Scientist: The target is a bacterial ASCH domain-containing protein: MGQWLLVRQKSTGKAEPEKIYKGVGAMKAITIREPWASMIADGKKMIEVRTWKTRHRGKLLLCAGKRKPGPLAGLAFAVADLADVRPLRPTDRNKTGGIFIPGAYAWVLSNIKKIQPFPARGWPGIFDHPIN

The starting nanobody, numbered sequentially, is: QVQLQESGGGLVQAGGSLRLSCAVSGSIFDFPVVGWYRQAPGKQREFVASITSFGSTNYRDSVKGRFTISRDNAKNTVYLQMNSLKPEDTAVYYCNADGYRGGGPDDFADYWGQGTQVTVSS

Structure prediction before any mutation:
């Protein structure tokens, strides 16, 4: 399961507070390992590179993976717009953080806005993440 | 297949300097980022510095101004110049070369060296 859901609890005859369903407030997310996540946060990278494409466009929560140490490892750190997914070009290397993989796709990020970082488990692919 | 060989570690007094080397078998251009990490006894491995294929650098805050990462593409080698060393810099230093395959958590394509010990005596 690549998403977190909080089950809405009903009020009981014991006057217990209700819980809110988290699944209705989820955002699409991807995981980017360090040091690449920090490059995005620092404005040094605005194109993510994947060997697969997606039809998703719009908001994307950016999470840093835990496998490699770094300042953002294990944290959700930014929200961006996934503006385009297209074939990667060699001329993109100054926007990818130096990455070029023949046959890969450029995931063009725009409007990258840093958030107060919070702990988030990373998953493969695009996944749904609850909104705080 | 891909091998990373660290060298240049040793014992040094506080305030001293060391230069670490990481030789990468094959072409260093296959690795968009190469970096240095360190692990002290009983602690988790931590990021120290990295350099991209375009020469863009990043440093752990505690080493900024004291450590300099650089690369020599002709020699397939990355260096860490460590100046003004402190006892808290004592650790095994590891080189990491990341070939990057899509950026996701399952797109693992990095390699680690065996490490070189740096000991800073007070």
């Amino acid at each position: 399961m690549g998403q977190w859901l909080l089950v809405r609890q009903k009020s009981t005859g014991k006057a217990e507070p209700e819980k809110i369903y988290k699944g209705v407030g989820a955002m699409k997310a991807i995981t980017i390992r360090e040091p690449w996540a920090s490059m995005i946060a620092d404005g040094k990278k605005m194109i993510e590179v994947r060997t697969w494409k997606t039809r998703h466009r719009g908001k994307l929560l950016l999470c840093a993976g835990k496998r490699k140490p770094g300042p953002l490892a294990g944290l959700a750190f930014a929200v961006a717009d996934l503006a385009d997914v297209r074939p990667l070009r060699p001329t993109d290397r100054n926007k990818t953080g130096g990455i070029f993989i023949p046959g890969a796709y450029a995931w063009v990020l725009s409007n990258i806005k840093k958030i107060q970082p919070f702990p988030a488990r990373g998953w493969p692919g695009i996944f749904d993440h609850p909104i705080n | 297949q891909v091998q990373l060989q660290e060298s240049g570690g040793g014992l040094v007094q506080a305030g001293g300097s060391l230069r670490l080397s990481c030789a990468v078998s094959g072409s260093i251009f296959d690795f968009p980022v190469v970096g240095w990490y360190r692990q002290a006894p009983g602690k988790q491995r931590e990021f120290v510095a990295s350099i991209t294929s375009f020469g863009s650098t990043n440093y752990r805050d505690s080493v900024k101004g004291r450590f300099t990462i650089s690369r020599d593409n002709a020699k397939n080698t990355v260096y860490l110049q460590m100046n003004s060393l402190k006892p808290e810099d004592t650790a095994v230093y590891y080189c990491n070369a990341d070939g990057y395959r899509g950026g996701g958590p399952d797109d693992f394509a990095d390699y680690w060296g065996q490490g070189t010990q740096v000991t800073v005596s007070s």

Colleague: Every binding outcome here is computed from predicted structures, and nothing is measured.

Scientist: What does F54I+Y100K do in the first round?

Colleague: It is predicted to strengthen binding greatly. In CDR2, I54 keeps the phenylalanine's packing against target R93, N94 and G98 and adds G97. In CDR3, Y100 lay against target W36, V49 and I99 and hydrogen-bonded to E48, whereas K100 has no steady partner. Binder T52 also gains contact with target W36. Neither change can take the credit alone, and both enter the current lead.

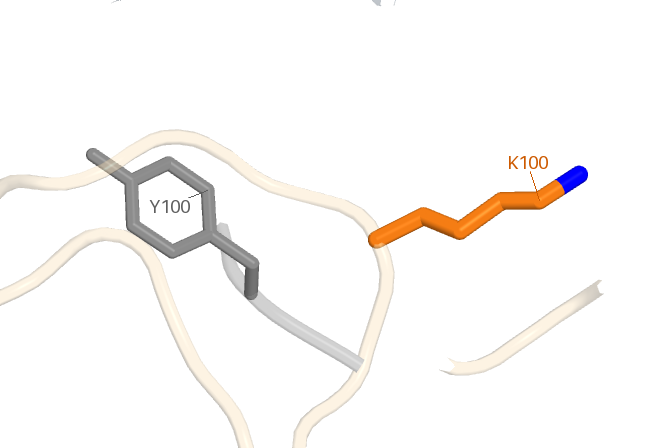
Y100K, with the old side chain gray, overlaid on the new pose, and the new one orange; target residues, blue in close-ups, are too distant to appear. These views use one predicted model apiece and draw its polar contacts as dashes; the text counts only contacts that most of the models share.

Scientist: And S53G+F108Y, in CDR2 and CDR3?

Colleague: Predicted affinity falls sharply. Glycine loses the serine's light touch on target R93 and G98, while Y108 keeps target R33 and adds W36. Glycine may loosen CDR2, but the two effects can't be separated.

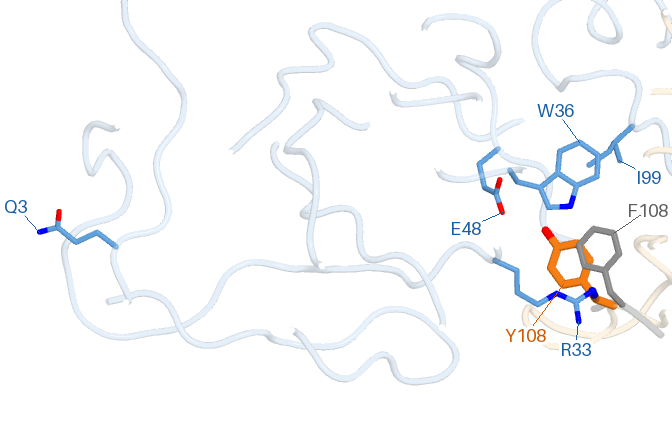
F108Y with target R33, W36, E48 and I99.

Scientist: What about P32I in CDR1?

Colleague: It comes out far behind in the prediction. Isoleucine rests on target W36 and I99 just as proline does, but binder T52 loses its contact with W36. Removing the rigid ring may alter how the loops settle around that tryptophan.

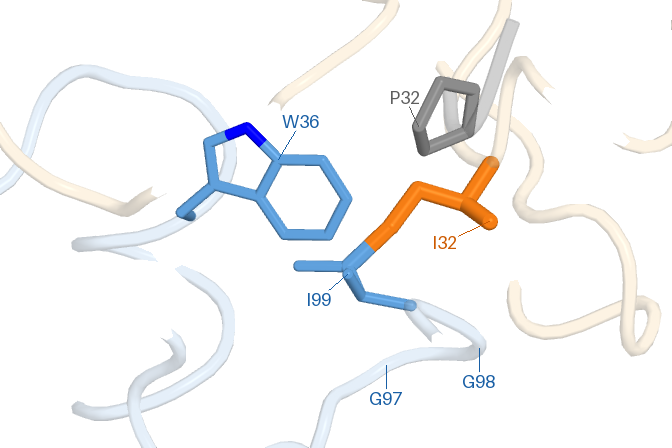
P32I with target W36, G97, G98 and I99.

Scientist: How does S56R+G103T fare?

Colleague: It is predicted to weaken binding. In CDR2, S56 only grazed target M39, and R56 hydrogen-bonds to the backbone of target K44 and N94. However, CDR3 loses the backbone hydrogen bond from G103 to target V49, and binder T52 again leaves target W36. Threonine may not allow the backbone shape that glycine adopts.

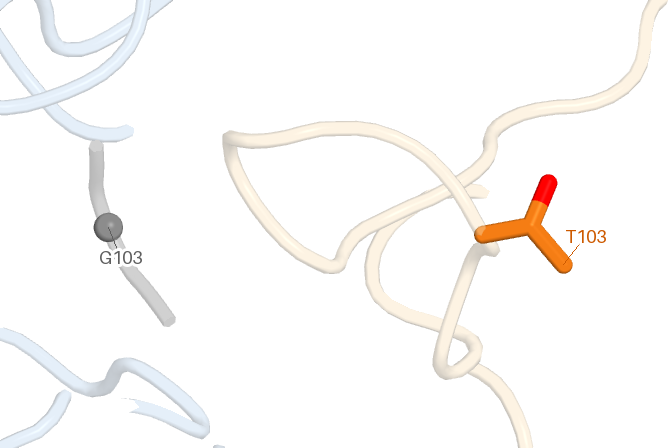
G103T, with the old binder overlaid on the new pose and no target residue near enough to draw.

Scientist: What happens with T52K in CDR2?

Colleague: It is predicted to be strongly deleterious. Threonine sits against target W36 and M39, and with lysine the binder can't be placed reliably. A long, charged side chain probably suits that hydrophobic patch poorly.

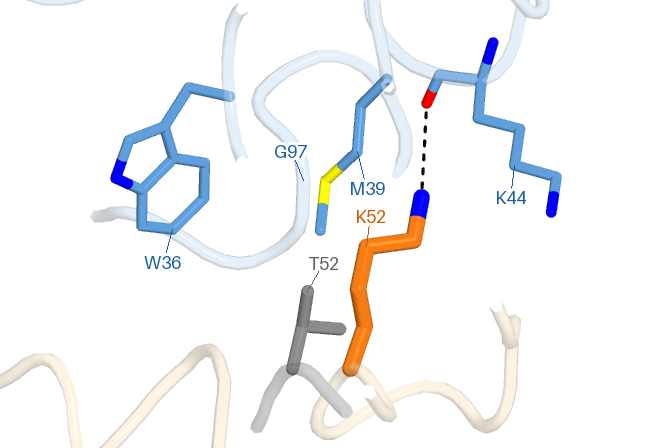
T52K with target W36, M39, K44 and G97.

Scientist: And R101N in CDR3?

Colleague: Predicted affinity falls steeply. Arginine just brushes target I101, and asparagine brushes both it and target V49. Such faint contacts don't explain the drop.

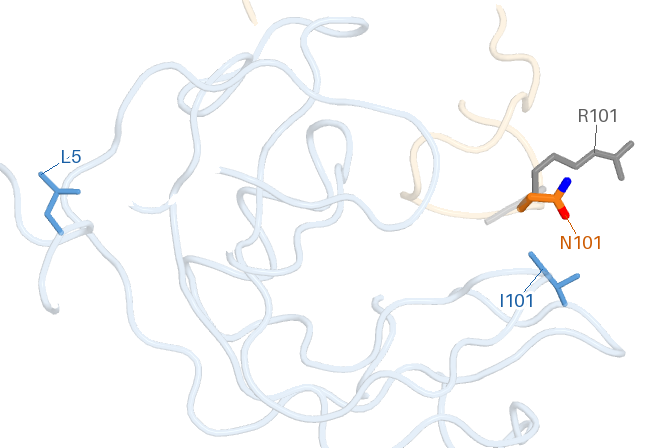
R101N with target L5 and I101.

Scientist: What does T57R+G102P do?

Colleague: The pair is predicted to impair binding. In CDR2, the backbone hydrogen bond from T57 to target K44 fades to a light touch. In CDR3, proline loses the glycine's marginal contact with target V49 and I101, perhaps by restricting the loop. Binder T52 also slips off target W36.

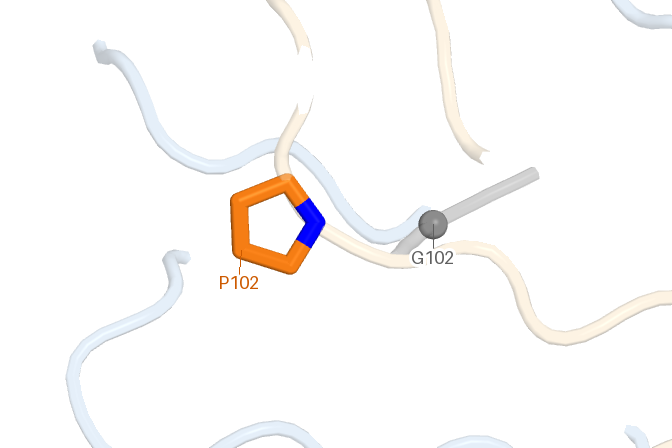
G102P, with the old binder overlaid on the new pose and no target residue in drawing range.

Scientist: How about S50Q+N58F, both in CDR2?

Colleague: They come out far behind in the prediction. Q50 meets target P35 as serine does. F58 trades the asparagine's loose contacts with target P35, S38, M39, D42 and K44 for packing on M39 alone, and binder T52 loses target W36. Two larger side chains together may crowd this face of the target helix.

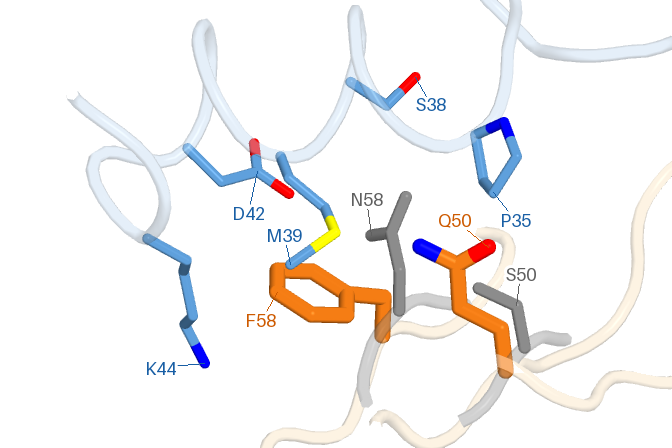
S50Q+N58F with target P35, S38, M39, D42 and K44.

Scientist: And S53E in the same loop?

Colleague: It is predicted to weaken binding. Serine only skims target R93 and G98, whereas glutamate forms a salt bridge with R93, so the contacts don't account for the loss. A surface salt bridge may fail to repay the cost of stripping water from its charges.

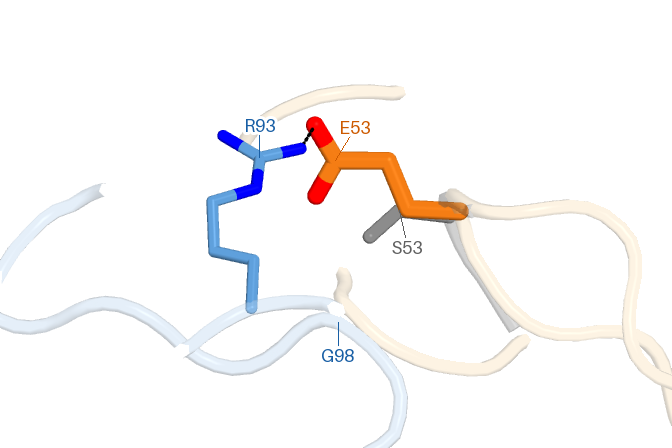
S53E with target R93 and G98.

Scientist: What comes of D98V+G104D in CDR3?

Colleague: Predicted affinity falls a long way, and no dependable pose emerges. D98 formed salt bridges with target R33 and K68, which valine cannot make. G104 lay lightly against target T31, R33, E48 and R50, where aspartate may not fit. Either change could be responsible.

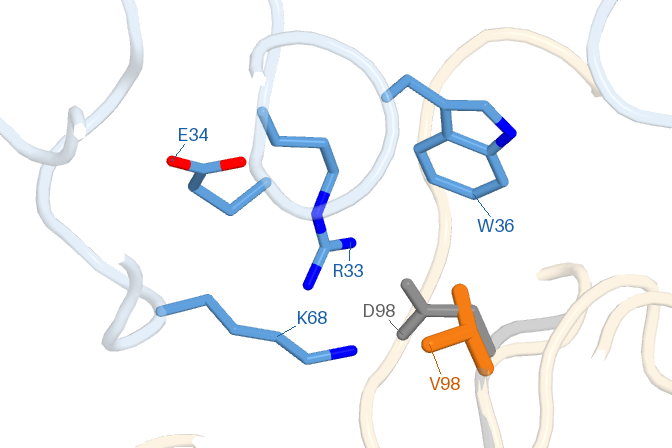
D98V with target R33, E34, W36 and K68.

Scientist: What about I54F+G104S?

Colleague: It is predicted to be deleterious. The restored phenylalanine keeps target R93, N94 and G98 but misses G97, and S104 loses the glycine's faint contacts. Binder T52 parts from target W36 too. That fits a preference for isoleucine at 54, though the serine clouds the comparison.

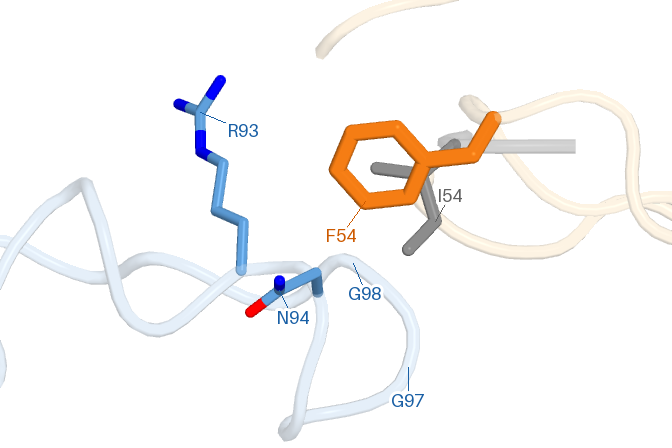
I54F with target R93, N94, G97 and G98.

Scientist: And T57Q+G102L?

Colleague: This round comes out behind in the prediction. Q57 preserves the backbone hydrogen bond to target K44, while L102 grazes target I101 but no longer V49. Binder T52 again loses target W36. Positions 57 and 102 have changed together both times, so it is unclear which matters.

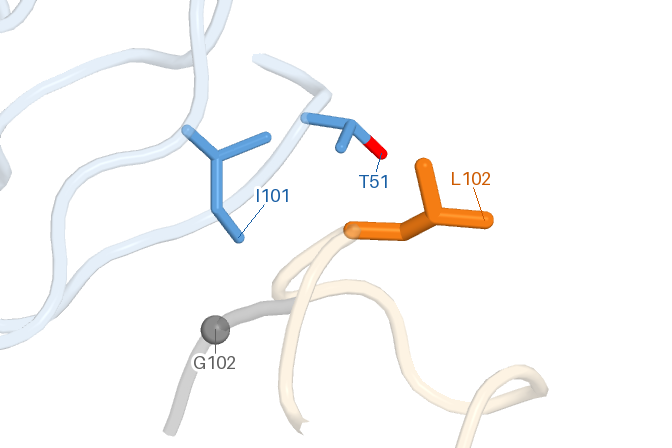
G102L with target T51 and I101, the old binder overlaid on the new pose.

Scientist: How does P32I+D98E fare?

Colleague: It is predicted to improve binding, and both changes join F54I+Y100K in the current lead. I32 still rests on target W36 and I99. E98 keeps the salt bridges to target R33 and K68, lies along K68 and adds a hydrogen bond to W36. The pose shifts: binder D106 now hydrogen-bonds to target T51, and binder F108 exchanges packing on target R33 for a backbone hydrogen bond to R67. Since P32I alone was predicted to hurt, the gain appears to depend on glutamate, plausibly through its longer reach.

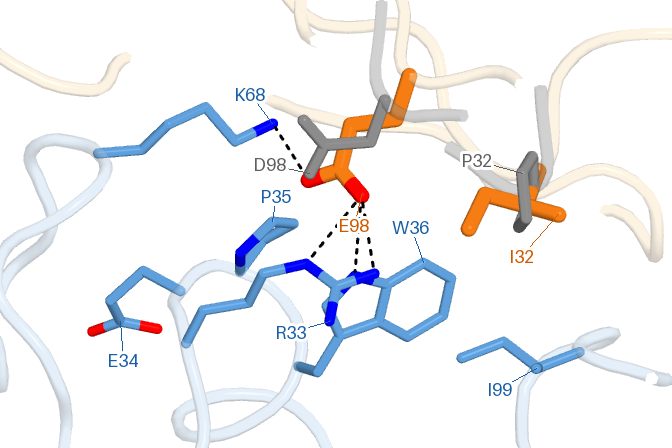
P32I+D98E with target R33, P35, W36, K68 and I99.

Scientist: What does N58L do in CDR2?

Colleague: Predicted affinity rises, and the current lead takes on the change. Asparagine hardly reached target P35, S38 and D42, whereas leucine settles against S38, M39 and D42. A moderately sized hydrophobic side chain seems to suit this helix. In the binder framework, R45 and W112 gain contact with target P69 and K68, respectively. The gain comes even though binder S50 leaves target P35, binder F108 loses its hydrogen bond, and binder R101 nears the like-charged target R67.

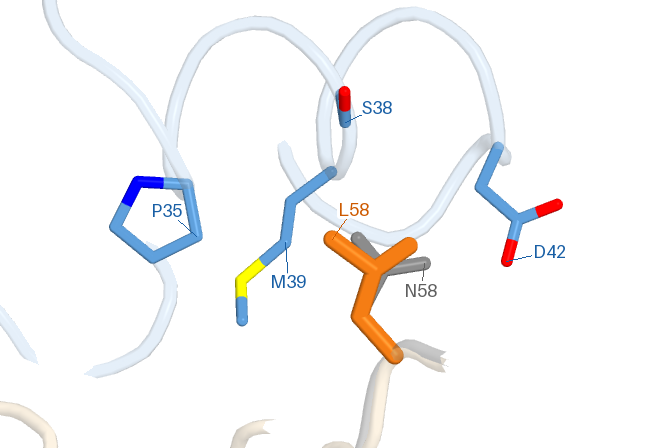
N58L with target P35, S38, M39 and D42.

Scientist: And D106S+F108G in CDR3?

Colleague: The pair is predicted to be about neutral, so the current lead stays. S106 loses the aspartate's hydrogen bond and packing with target T51. G108 gives up the ring's contact with target I101 but makes a backbone hydrogen bond to R67, and binder R101 moves away from that arginine. The gains and losses may cancel.

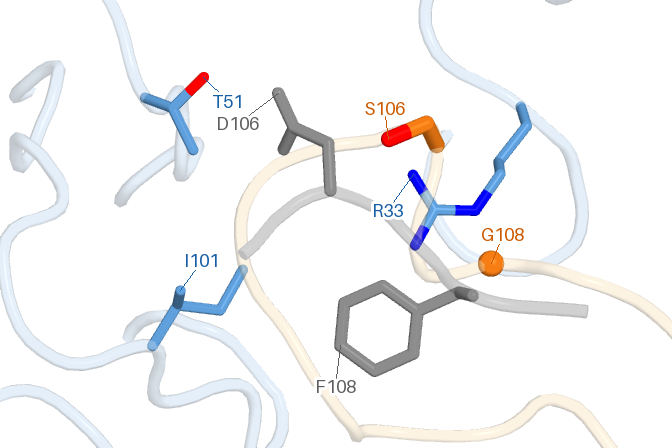
D106S+F108G with target R33, T51 and I101.

Scientist: Which design is best overall?

Colleague: The one carrying P32I+F54I+N58L+D98E+Y100K, which has a confidently modelled interface and is predicted to bind far better than the start: QVQLQESGGGLVQAGGSLRLSCAVSGSIFDFIVVGWYRQAPGKQREFVASITSIGSTLYRDSVKGRFTISRDNAKNTVYLQMNSLKPEDTAVYYCNAEGKRGGGPDDFADYWGQGTQVTVSS

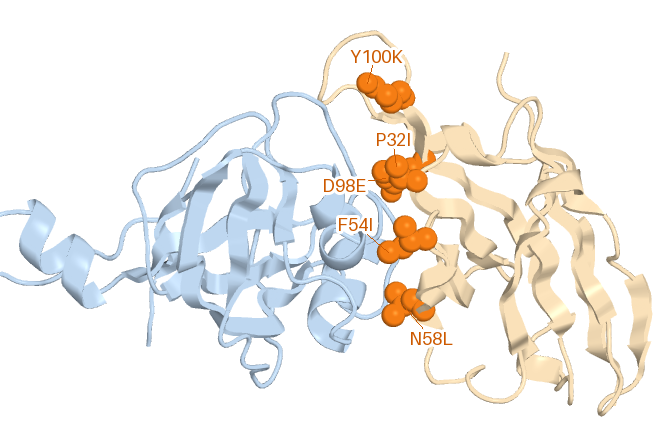
The final complex, with the target pale blue, the binder pale orange and the changed side chains as orange spheres.

Scientist: So what does this target want from a binder?

Colleague: The predictions favor acidic side chains facing its basic patch: binder E98 pairs with target R33 and K68, and binder D110 with target R67 and K68. They also favor compact, largely nonpolar packing around target W36 and M39, supplied by binder I32, V33, T52 and L58, although I32 is supported only alongside E98. Binder I54 covers target N94, G97 and G98, and binder T57 holds target K44 through a backbone hydrogen bond.

The predictions argue against lysine at binder position 52, glutamate at 53 and asparagine at 101. Less certainly, because those changes came in pairs, they discourage removing the acid at 98 or replacing the CDR3 glycines at 102 to 104. Many designs that fall behind lose the contact between binder T52 and target W36, so it looks worth preserving, and a new hydrogen bond or salt bridge does not by itself ensure higher predicted affinity.